# Mutations in an antibody Fv against Pseudomonas Yop proteins translocation protein Y

The target is Yop proteins translocation protein Y from Pseudomonas: MTLKPVEQKLLLLLGWVQLQCAQPAHARTFFEAVLSAEPQQHAARKALVVALLQLELGAQAEQHCEHLLAQGENDPALWACLSRAQQVQGQLERARSTYDHFLGLRDTHA

The starting Fv, numbered sequentially along its heavy (H:) and light (L:) chains, is: VH: QVQLVQSGAEVKKPGSSVKVSCKASGYTFTDYDISWVRQAPGQGLEYLGIIDIKILLTNYNEKFKGRVTITADKSTSTAYMELSSLRSEDTAVYYCARDAYGEVVVSEAFKVWGQGTMVTVSS VL: DVVMTQSPLSLPVTLGQPASISCRSSQSLLNSKGKNLLYWFQQRPGQSPRRLIYEASNRSSGVPDRFSGSGSGTDFTLKISRVEAEDVGVYYCMQSLGFFGTFGQGTKLEIK

Co-folded model of the target and the binder:
Amino acid sequence: MTLKPVEQKLLLLLGWVQLQCAQPAHARTFFEAVLSAEPQQHAARKALVVALLQLELGAQAEQHCEHLLAQGENDPALWACLSRAQQVQGQLERARSTYDHFLGLRDTHA
Amino acid sequence: QVQLVQSGAEVKKPGSSVKVSCKASGYTFTDYDISWVRQAPGQGLEYLGIIDIKILLTNYNEKFKGRVTITADKSTSTAYMELSSLRSEDTAVYYCARDAYGEVVVSEAFKVWGQGTMVTVSS
Amino acid sequence: DVVMTQSPLSLPVTLGQPASISCRSSQSLLNSKGKNLLYWFQQRPGQSPRRLIYEASNRSSGVPDRFSGSGSGTDFTLKISRVEAEDVGVYYCMQSLGFFGTFGQGTKLEIK
């Protein structure tokens, strides 16, 4: 089963509205619906990472971050998300190392 | 011309919540972060947390984790800080400040502050 | 967490004399590009904080050149070459290397 492009766009919009309203559990439902129909929808997976982090679900957020990085996504923000995921899991030394990497990438964009 | 304008003073009872707004103008709201800082009367500055406006990613000071929620509404260029389960020691002036993240030169970080919002928690 | 320690906490100064404020961090503030992610702020009574220095030594526009920042790694100093009456207030260092910023305790500068 596939979703029409307009249906995917609507679900993404609704999910982002839920994040803006501090409703990450509702946002997650929308983003997972998109990914269920389109597993390679990178925009939905990035949004799902944010929702999972707001829910304190670090291990799941980390898995999605690593998936995106393995697919060649080079957005520096993913490293900040990965660091946050590690922080949520109590891996503070690893999270700081990942955050230092993020800061290095951010500084080169200046 | 860049401005951060905060909501007015609040008087709250212990156990309740407060939500302070910070409306941005004069720049592209999604290009910067918003940081929240507080100051109890006669005390120093204390960092609460930060939000990346573009992707709504948050980081909180562990001292406030579980009680503070930072959000943003891109359509109104407004950030919010909500502090729950208020206690008398939460009486403070709360500030928002524009911070730099990722695609912005660090020289712009913390150049712009809101005017502050006094929150008084008393029975 | 990165702990920031300022000294002194109170600094009475005679007008026209130099002032020096120390800030120490619990870990190095150097990033991968060799920049120290440290700020200095001034707060006058009843006002929002004002950024004086970013990246340990870069003066913000509009800040008089009598203010200077120095240091690297874990030890930083804010100097005022000649204190003026308008310099009265509380000075804070802040790191931005960690997951969120942290402030020093503040140094109250007053004219004696």

Nothing here rests on measurement; all structures and outcomes are computed predictions.

Trial 1. H:I55Y in CDR-H2 is paired with H:Y101F in CDR-H3. In the starting design, the first template, H:I55 grazes W16, V50, A77 and C81 (unprefixed residues are the target's), and H:Y101 brushes R106. Against the target, the variant is predicted to perform far worse than the template. It has no reliable pose. Tyrosine may be too bulky at H:55, but its effect cannot be separated from the loss of the hydroxyl at H:101.

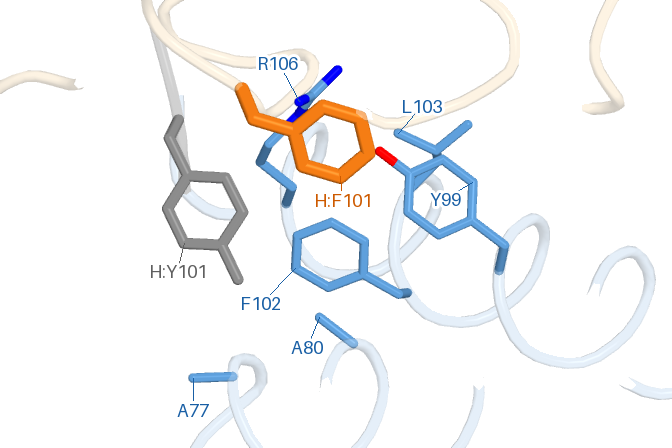
H:Y101F laid onto the template's pose near Y99, F102, L103 and R106, with the old side chain gray, the new one orange and target residues blue. These views use one predicted model apiece and draw its polar contacts as dashes; some don't hold up in repeat predictions, and the text doesn't count them.

Trial 2. H:I55R replaces the same isoleucine beside W16 and A77, while L:L37P changes a CDR-L1 leucine with no lasting target contact. What the pair does to predicted binding is reduce it sharply. No dependable pose emerges. A charge among largely nonpolar residues is probably costly, and proline could also distort the light-chain loop.

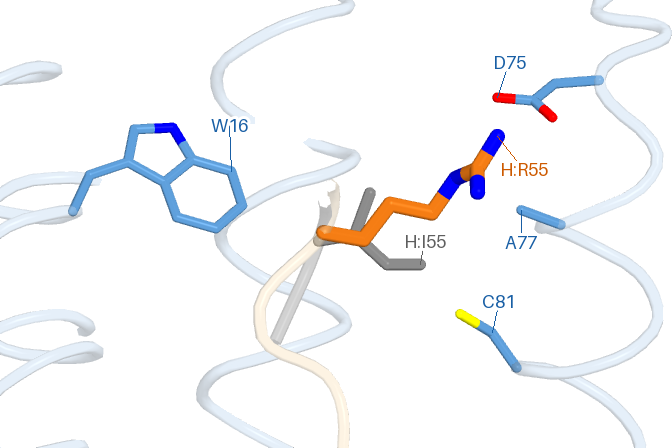
H:I55R laid onto the template's pose, with target residues W16, D75, A77 and C81.

Trial 3. H:G102Y and L:N31K alter CDR-H3 and CDR-L1 residues that do not consistently touch the target. Their effect on modelled binding is strongly detrimental. The variant cannot be placed with confidence, so contacts offer no explanation. One possibility is that CDR-H3 needs the small size or backbone freedom of glycine.

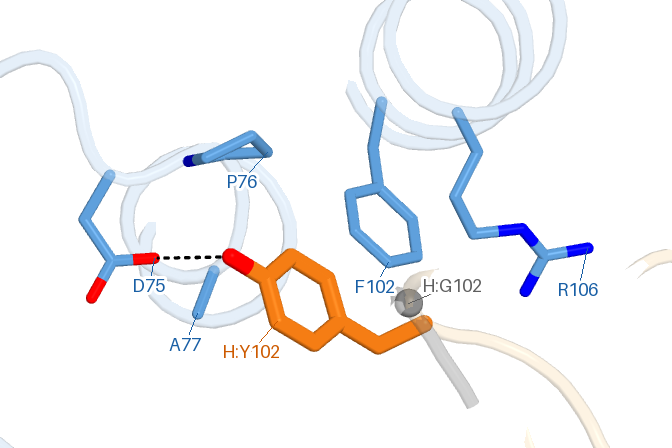
H:G102Y, with target residues D75, P76, A77, F102 and R106.

Trial 4. H:L56R replaces a CDR-H2 leucine resting against W16, and L:N31S shortens a residue with no steady partner. The variant is predicted to perform worse than the template. Its pose is uncertain. Leucine's hydrocarbon plausibly suits the tryptophan ring better than a long, charged side chain does, though the serine may contribute.

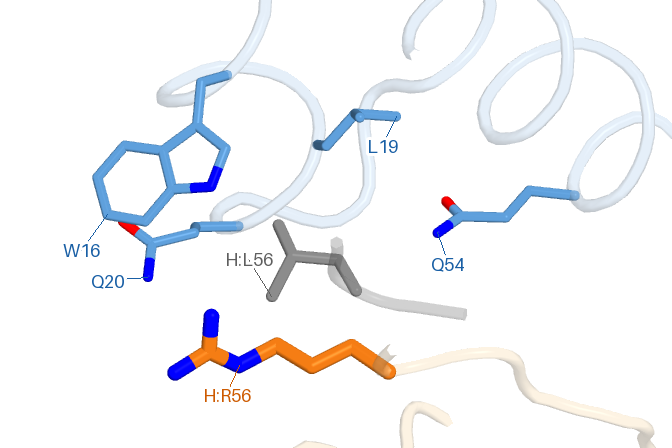
H:L56R, with target residues W16, L19, Q20 and Q54.

Trial 5. H:I55K and H:L57R put positive charges in CDR-H2, where the isoleucine skims the patch around A77 and the leucine lies against A80. Relative to the template, they greatly reduce predicted binding. No credible pose results. The likely reason is that charged groups would have to shed water against a surface that offers little in return.

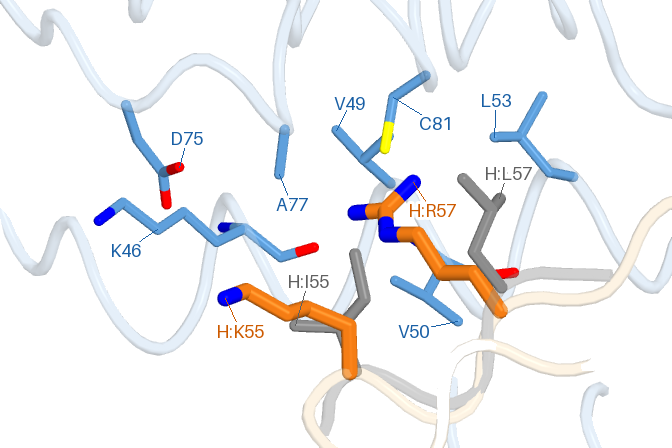
H:I55K and H:L57R laid onto the template's pose, near target residues V50, L53, A77 and C81.

Trial 6. H:I55L and L:L97I each exchange a side chain for its isomer. H:I55 only grazes W16, V50, A77 and C81, and L:L97 in CDR-L3 has no stable contact. The predicted effect on binding is favorable, and the variant becomes the template. The pose shifts, H:L55 settles against A77, and L:I97 makes a backbone hydrogen bond with R96. Moving a branch point may improve fit while preserving nonpolar character, but either mutation could be responsible.

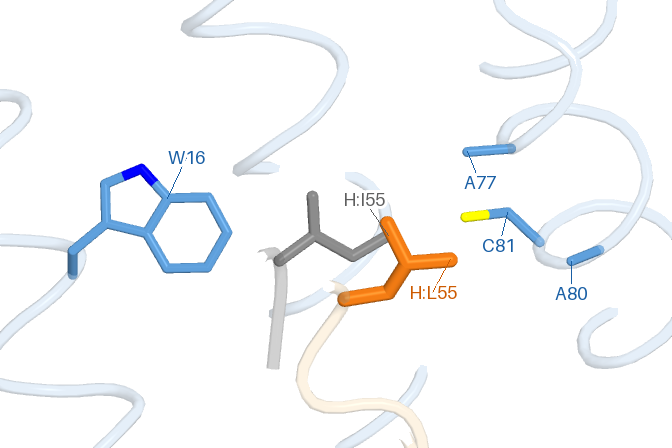
H:I55L, with target residues W16, A77, A80 and C81.

Trial 7. H:T58L changes a CDR-H2 threonine that has a backbone hydrogen bond with R84. Against the target, the variant is predicted to perform better than the template, and it is carried forward. Leucine keeps that bond and also packs against Q54, while H:E103 gains a backbone hydrogen bond with D107. The longer side chain probably covers surface that threonine cannot reach, without disturbing the backbone.

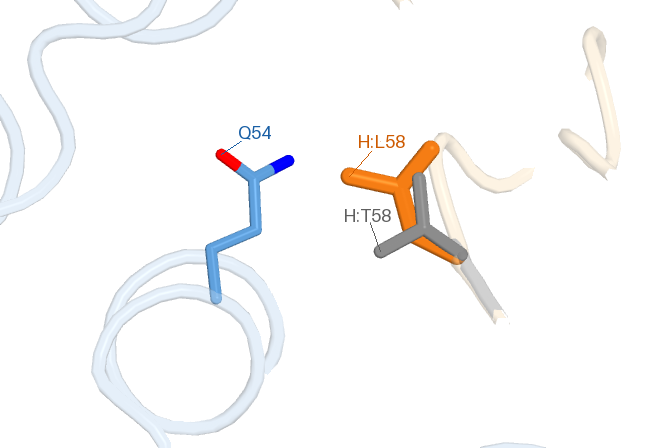
H:T58L, with target residue Q54.

Trial 8. H:E103L replaces the CDR-H3 glutamate that now has the backbone bond with D107. What it does to computed binding is reduce it. Leucine finds no steady contact, and L:S32 loses its packing against D100. Since the lost bond involves backbone, glutamate may act indirectly, by favoring a loop shape that presents the main chain to the target.

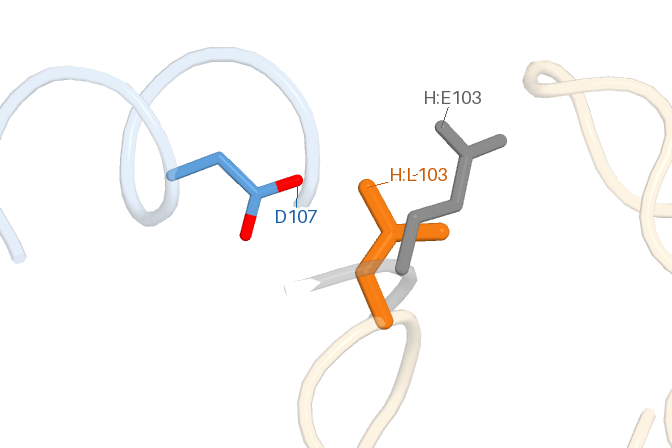
H:E103L, with target residue D107.

Trial 9. H:L57H and H:V104E replace a leucine lying against A80 and C81 and a CDR-H3 valine resting on D107. The effect on predicted binding is severely detrimental. No trustworthy pose is obtained. Histidine may be too polar or rigid for the small helical residues, and glutamate would probably be repelled by D107.

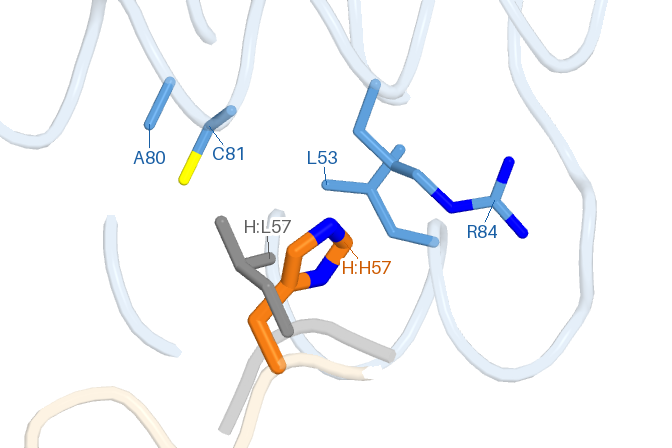
H:L57H laid onto the template's pose, with target residues L53, A80, C81 and R84.

Trial 10. H:Y101K and H:V106G both fall in CDR-H3, where the tyrosine has a backbone hydrogen bond with R106 and the valine has no regular partner. The variant is predicted to outperform the template and takes its place. H:K101 keeps the bond, H:G106 makes no steady contact, and L:S32 no longer packs against D100. These contacts do not explain the gain; a change in loop flexibility or electrostatics might.

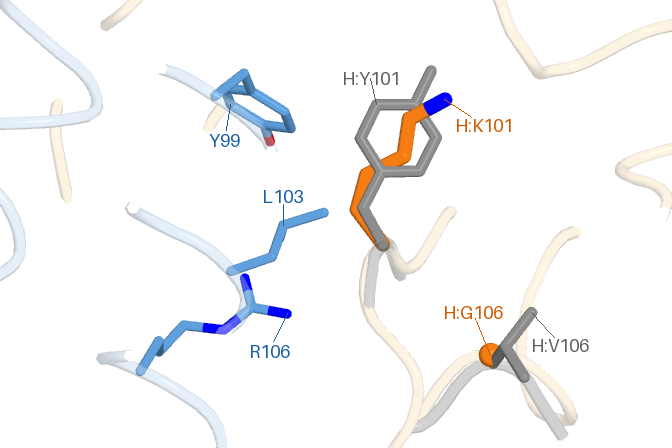
H:Y101K and H:V106G, with target residues Y99, L103 and R106.

Trial 11. H:G102M enlarges a glycine that brushes L103, R106 and D107, and H:E103R reverses the charge of the residue bonded to D107. Together they cut predicted binding far below the template's. Methionine packs against F102, and both new residues form backbone hydrogen bonds with R106, but the D107 bond is gone. The new contacts may come at the price of a strained loop or of positive charge near R106.

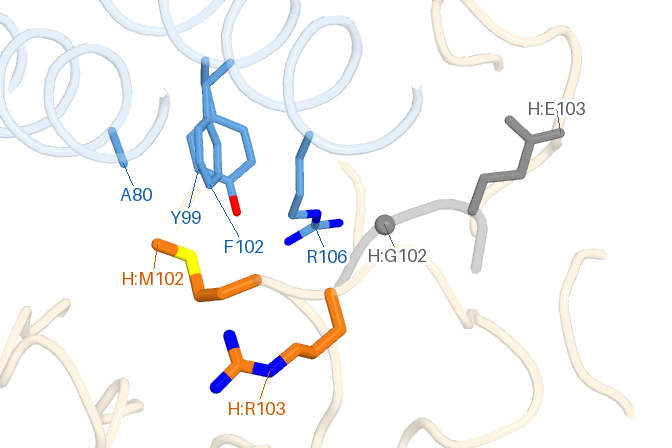
H:G102M and H:E103R, with the old binder laid onto the new pose, near target residues Y99, F102 and R106.

Trial 12. H:E103V puts a short, branched residue in place of the glutamate bonded to D107. Its effect on modelled binding is detrimental. Valine only grazes D107, L:I97 trades its hydrogen bond with R96 for packing, and L:S32 again lies against D100. As with leucine here, the loop seems to lose a useful backbone arrangement, and extra packing elsewhere does not make up for it.

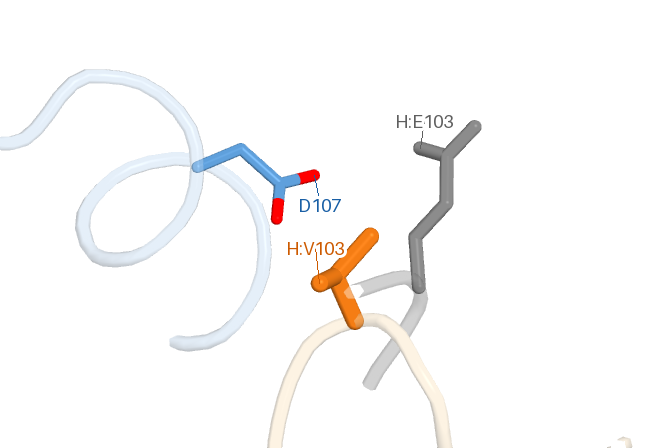
H:E103V, with target residue D107.

Trial 13. H:K101G removes the side chain of the residue bonded through backbone to R106, and L:N31T changes one with no consistent contact. The variant is expected to bind the target less well than the template. H:G101 disengages, and the bonds from H:E103 to D107 and L:I97 to R96 disappear, although L:T31 brushes D100 and H:L56 reaches Q20. Glycine at H:101 may loosen the contacting stretch of CDR-H3, but this trial does not isolate it.

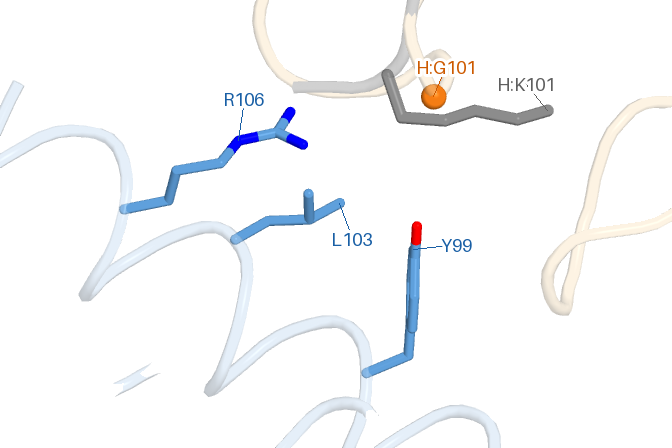
H:K101G, with target residues Y99, L103 and R106.

Trial 14. H:E103I replaces the glutamate bonded to D107, and L:F99Y adds a hydroxyl to a CDR-L3 ring that sits against Q87, A95 and R96. What the pair does to predicted binding is reduce it greatly. The pose shifts: H:I103 meets R96, H:V104 moves from D107 to L103, and L:Y99 retains only Q87. Losing the hold on D107 and accommodating a polar hydroxyl could each contribute.

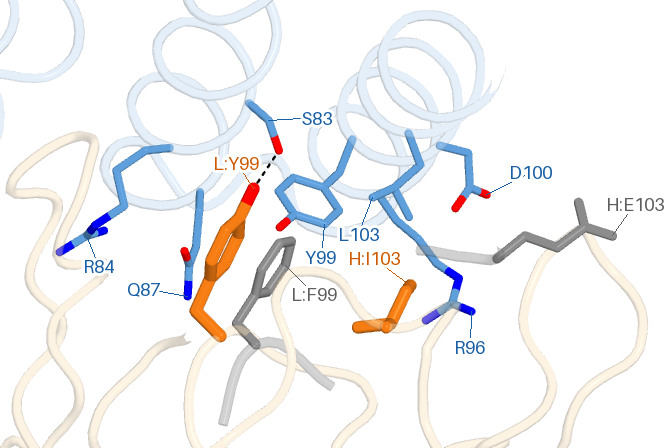
L:F99Y and H:E103I, with target residues including Q87, R96, Y99 and L103.

Trial 15. H:N59L replaces a CDR-H2 asparagine hydrogen-bonded to Q87, and H:E103R again changes the partner of D107. The computed effect on binding is strongly detrimental. In a shifted pose, leucine packs against R84 and Q87, arginine merely skims Y99, L103 and R106, and H:V104 leaves D107, while L:F99 gains Y99. Packing appears to be a poor substitute for the directional bonds lost, though each mutation's share is unknown.

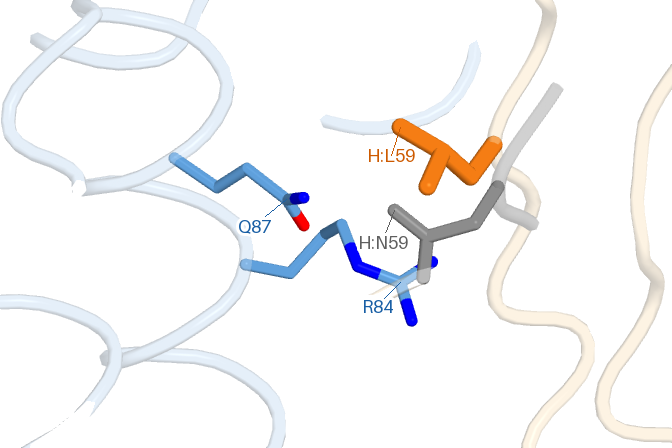
H:N59L, with target residues R84 and Q87.

Trial 16. L:F99W enlarges the ring that lies against Q87, A95 and R96. The variant is predicted to perform on par with the template, which is retained. Tryptophan instead contacts A80, R84 and Y99 and hydrogen-bonds to S83. H:L56 gains Q20, H:K101 gains Y99, and the backbone bond with R96 passes from L:I97 to L:S28. One set of interactions is apparently exchanged for another of similar worth.

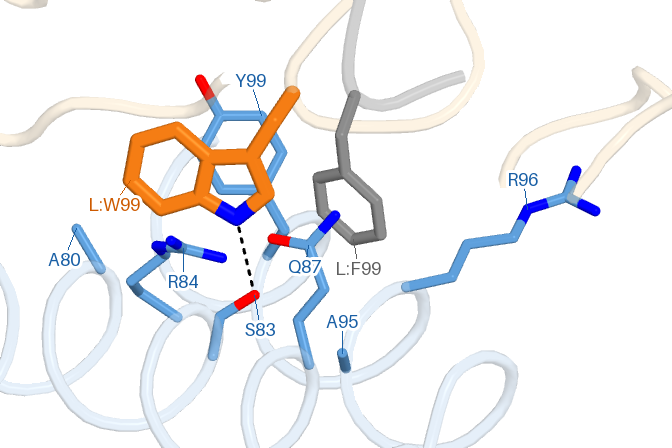
L:F99W, with target residues A80, S83, R84, Q87, A95, R96 and Y99.

Trial 17. H:L57W replaces the leucine against A80 and C81, and L:S32N changes a CDR-L1 serine in light contact with D100. Relative to the template, they reduce predicted binding steeply. The pose is unresolved. Tryptophan may crowd the helix, and arginine and histidine here also accompany large losses, but none of these is tested alone.

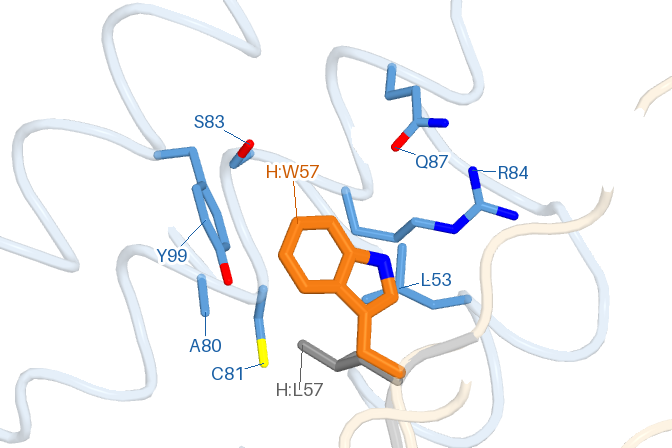
H:L57W laid onto the template's pose, near target residues L53, A80, C81 and R84.

The best design overall is the template from trial 10, predicted to bind far better than the start and modelled with a confident interface. It carries H:I55L, H:T58L, H:Y101K, H:V106G and L:L97I: VH: QVQLVQSGAEVKKPGSSVKVSCKASGYTFTDYDISWVRQAPGQGLEYLGIIDIKLLLLNYNEKFKGRVTITADKSTSTAYMELSSLRSEDTAVYYCARDAKGEVVGSEAFKVWGQGTMVTVSS VL: DVVMTQSPLSLPVTLGQPASISCRSSQSLLNSKGKNLLYWFQQRPGQSPRRLIYEASNRSSGVPDRFSGSGSGTDFTLKISRVEAEDVGVYYCMQSIGFFGTFGQGTKLEIK

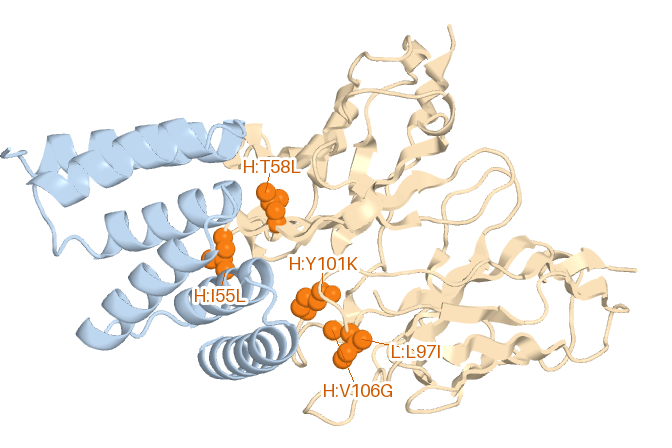
The final complex, with the target pale blue, the binder pale orange and side chains that differ from the start as orange spheres.

The predictions favor a run of medium-sized aliphatic residues in CDR-H2 against the target's helices: H:L55 on A77, H:L56 on W16 and L19, H:L57 on A80 and C81, and H:L58 on Q54. Of the retained mutations, only H:T58L is shown to help on its own. Polar contacts border this run, including backbone bonds from H:L56 to Q54 and H:L58 to R84, and the bond from H:N59 to Q87. The framework adds a salt bridge from H:K65 to E56, packing of H:T71 against A22 and a backbone bond from H:K74 to Q20, none of them tested by mutation.

In CDR-H3, the predictions favor a loop that presents backbone to R106 and D107, with lysine at H:101, glycine at H:102, glutamate at H:103 and valine at H:104. The evidence is firmest for the glutamate, where single replacements by leucine or valine each weaken predicted binding. In CDR-L3, L:I97 supplies a backbone bond with R96, and phenylalanine and tryptophan serve about equally at L:99.

The changes to avoid are nonpolar replacements at H:103 and, on the less certain evidence of paired mutations, positive charge at H:55 to H:57 or H:103, rings at H:55 or H:57, bulk at H:102 and an acid at H:104. Added contacts alone are a poor guide: the predictions favor new packing when the hydrogen bonds around it stay in place.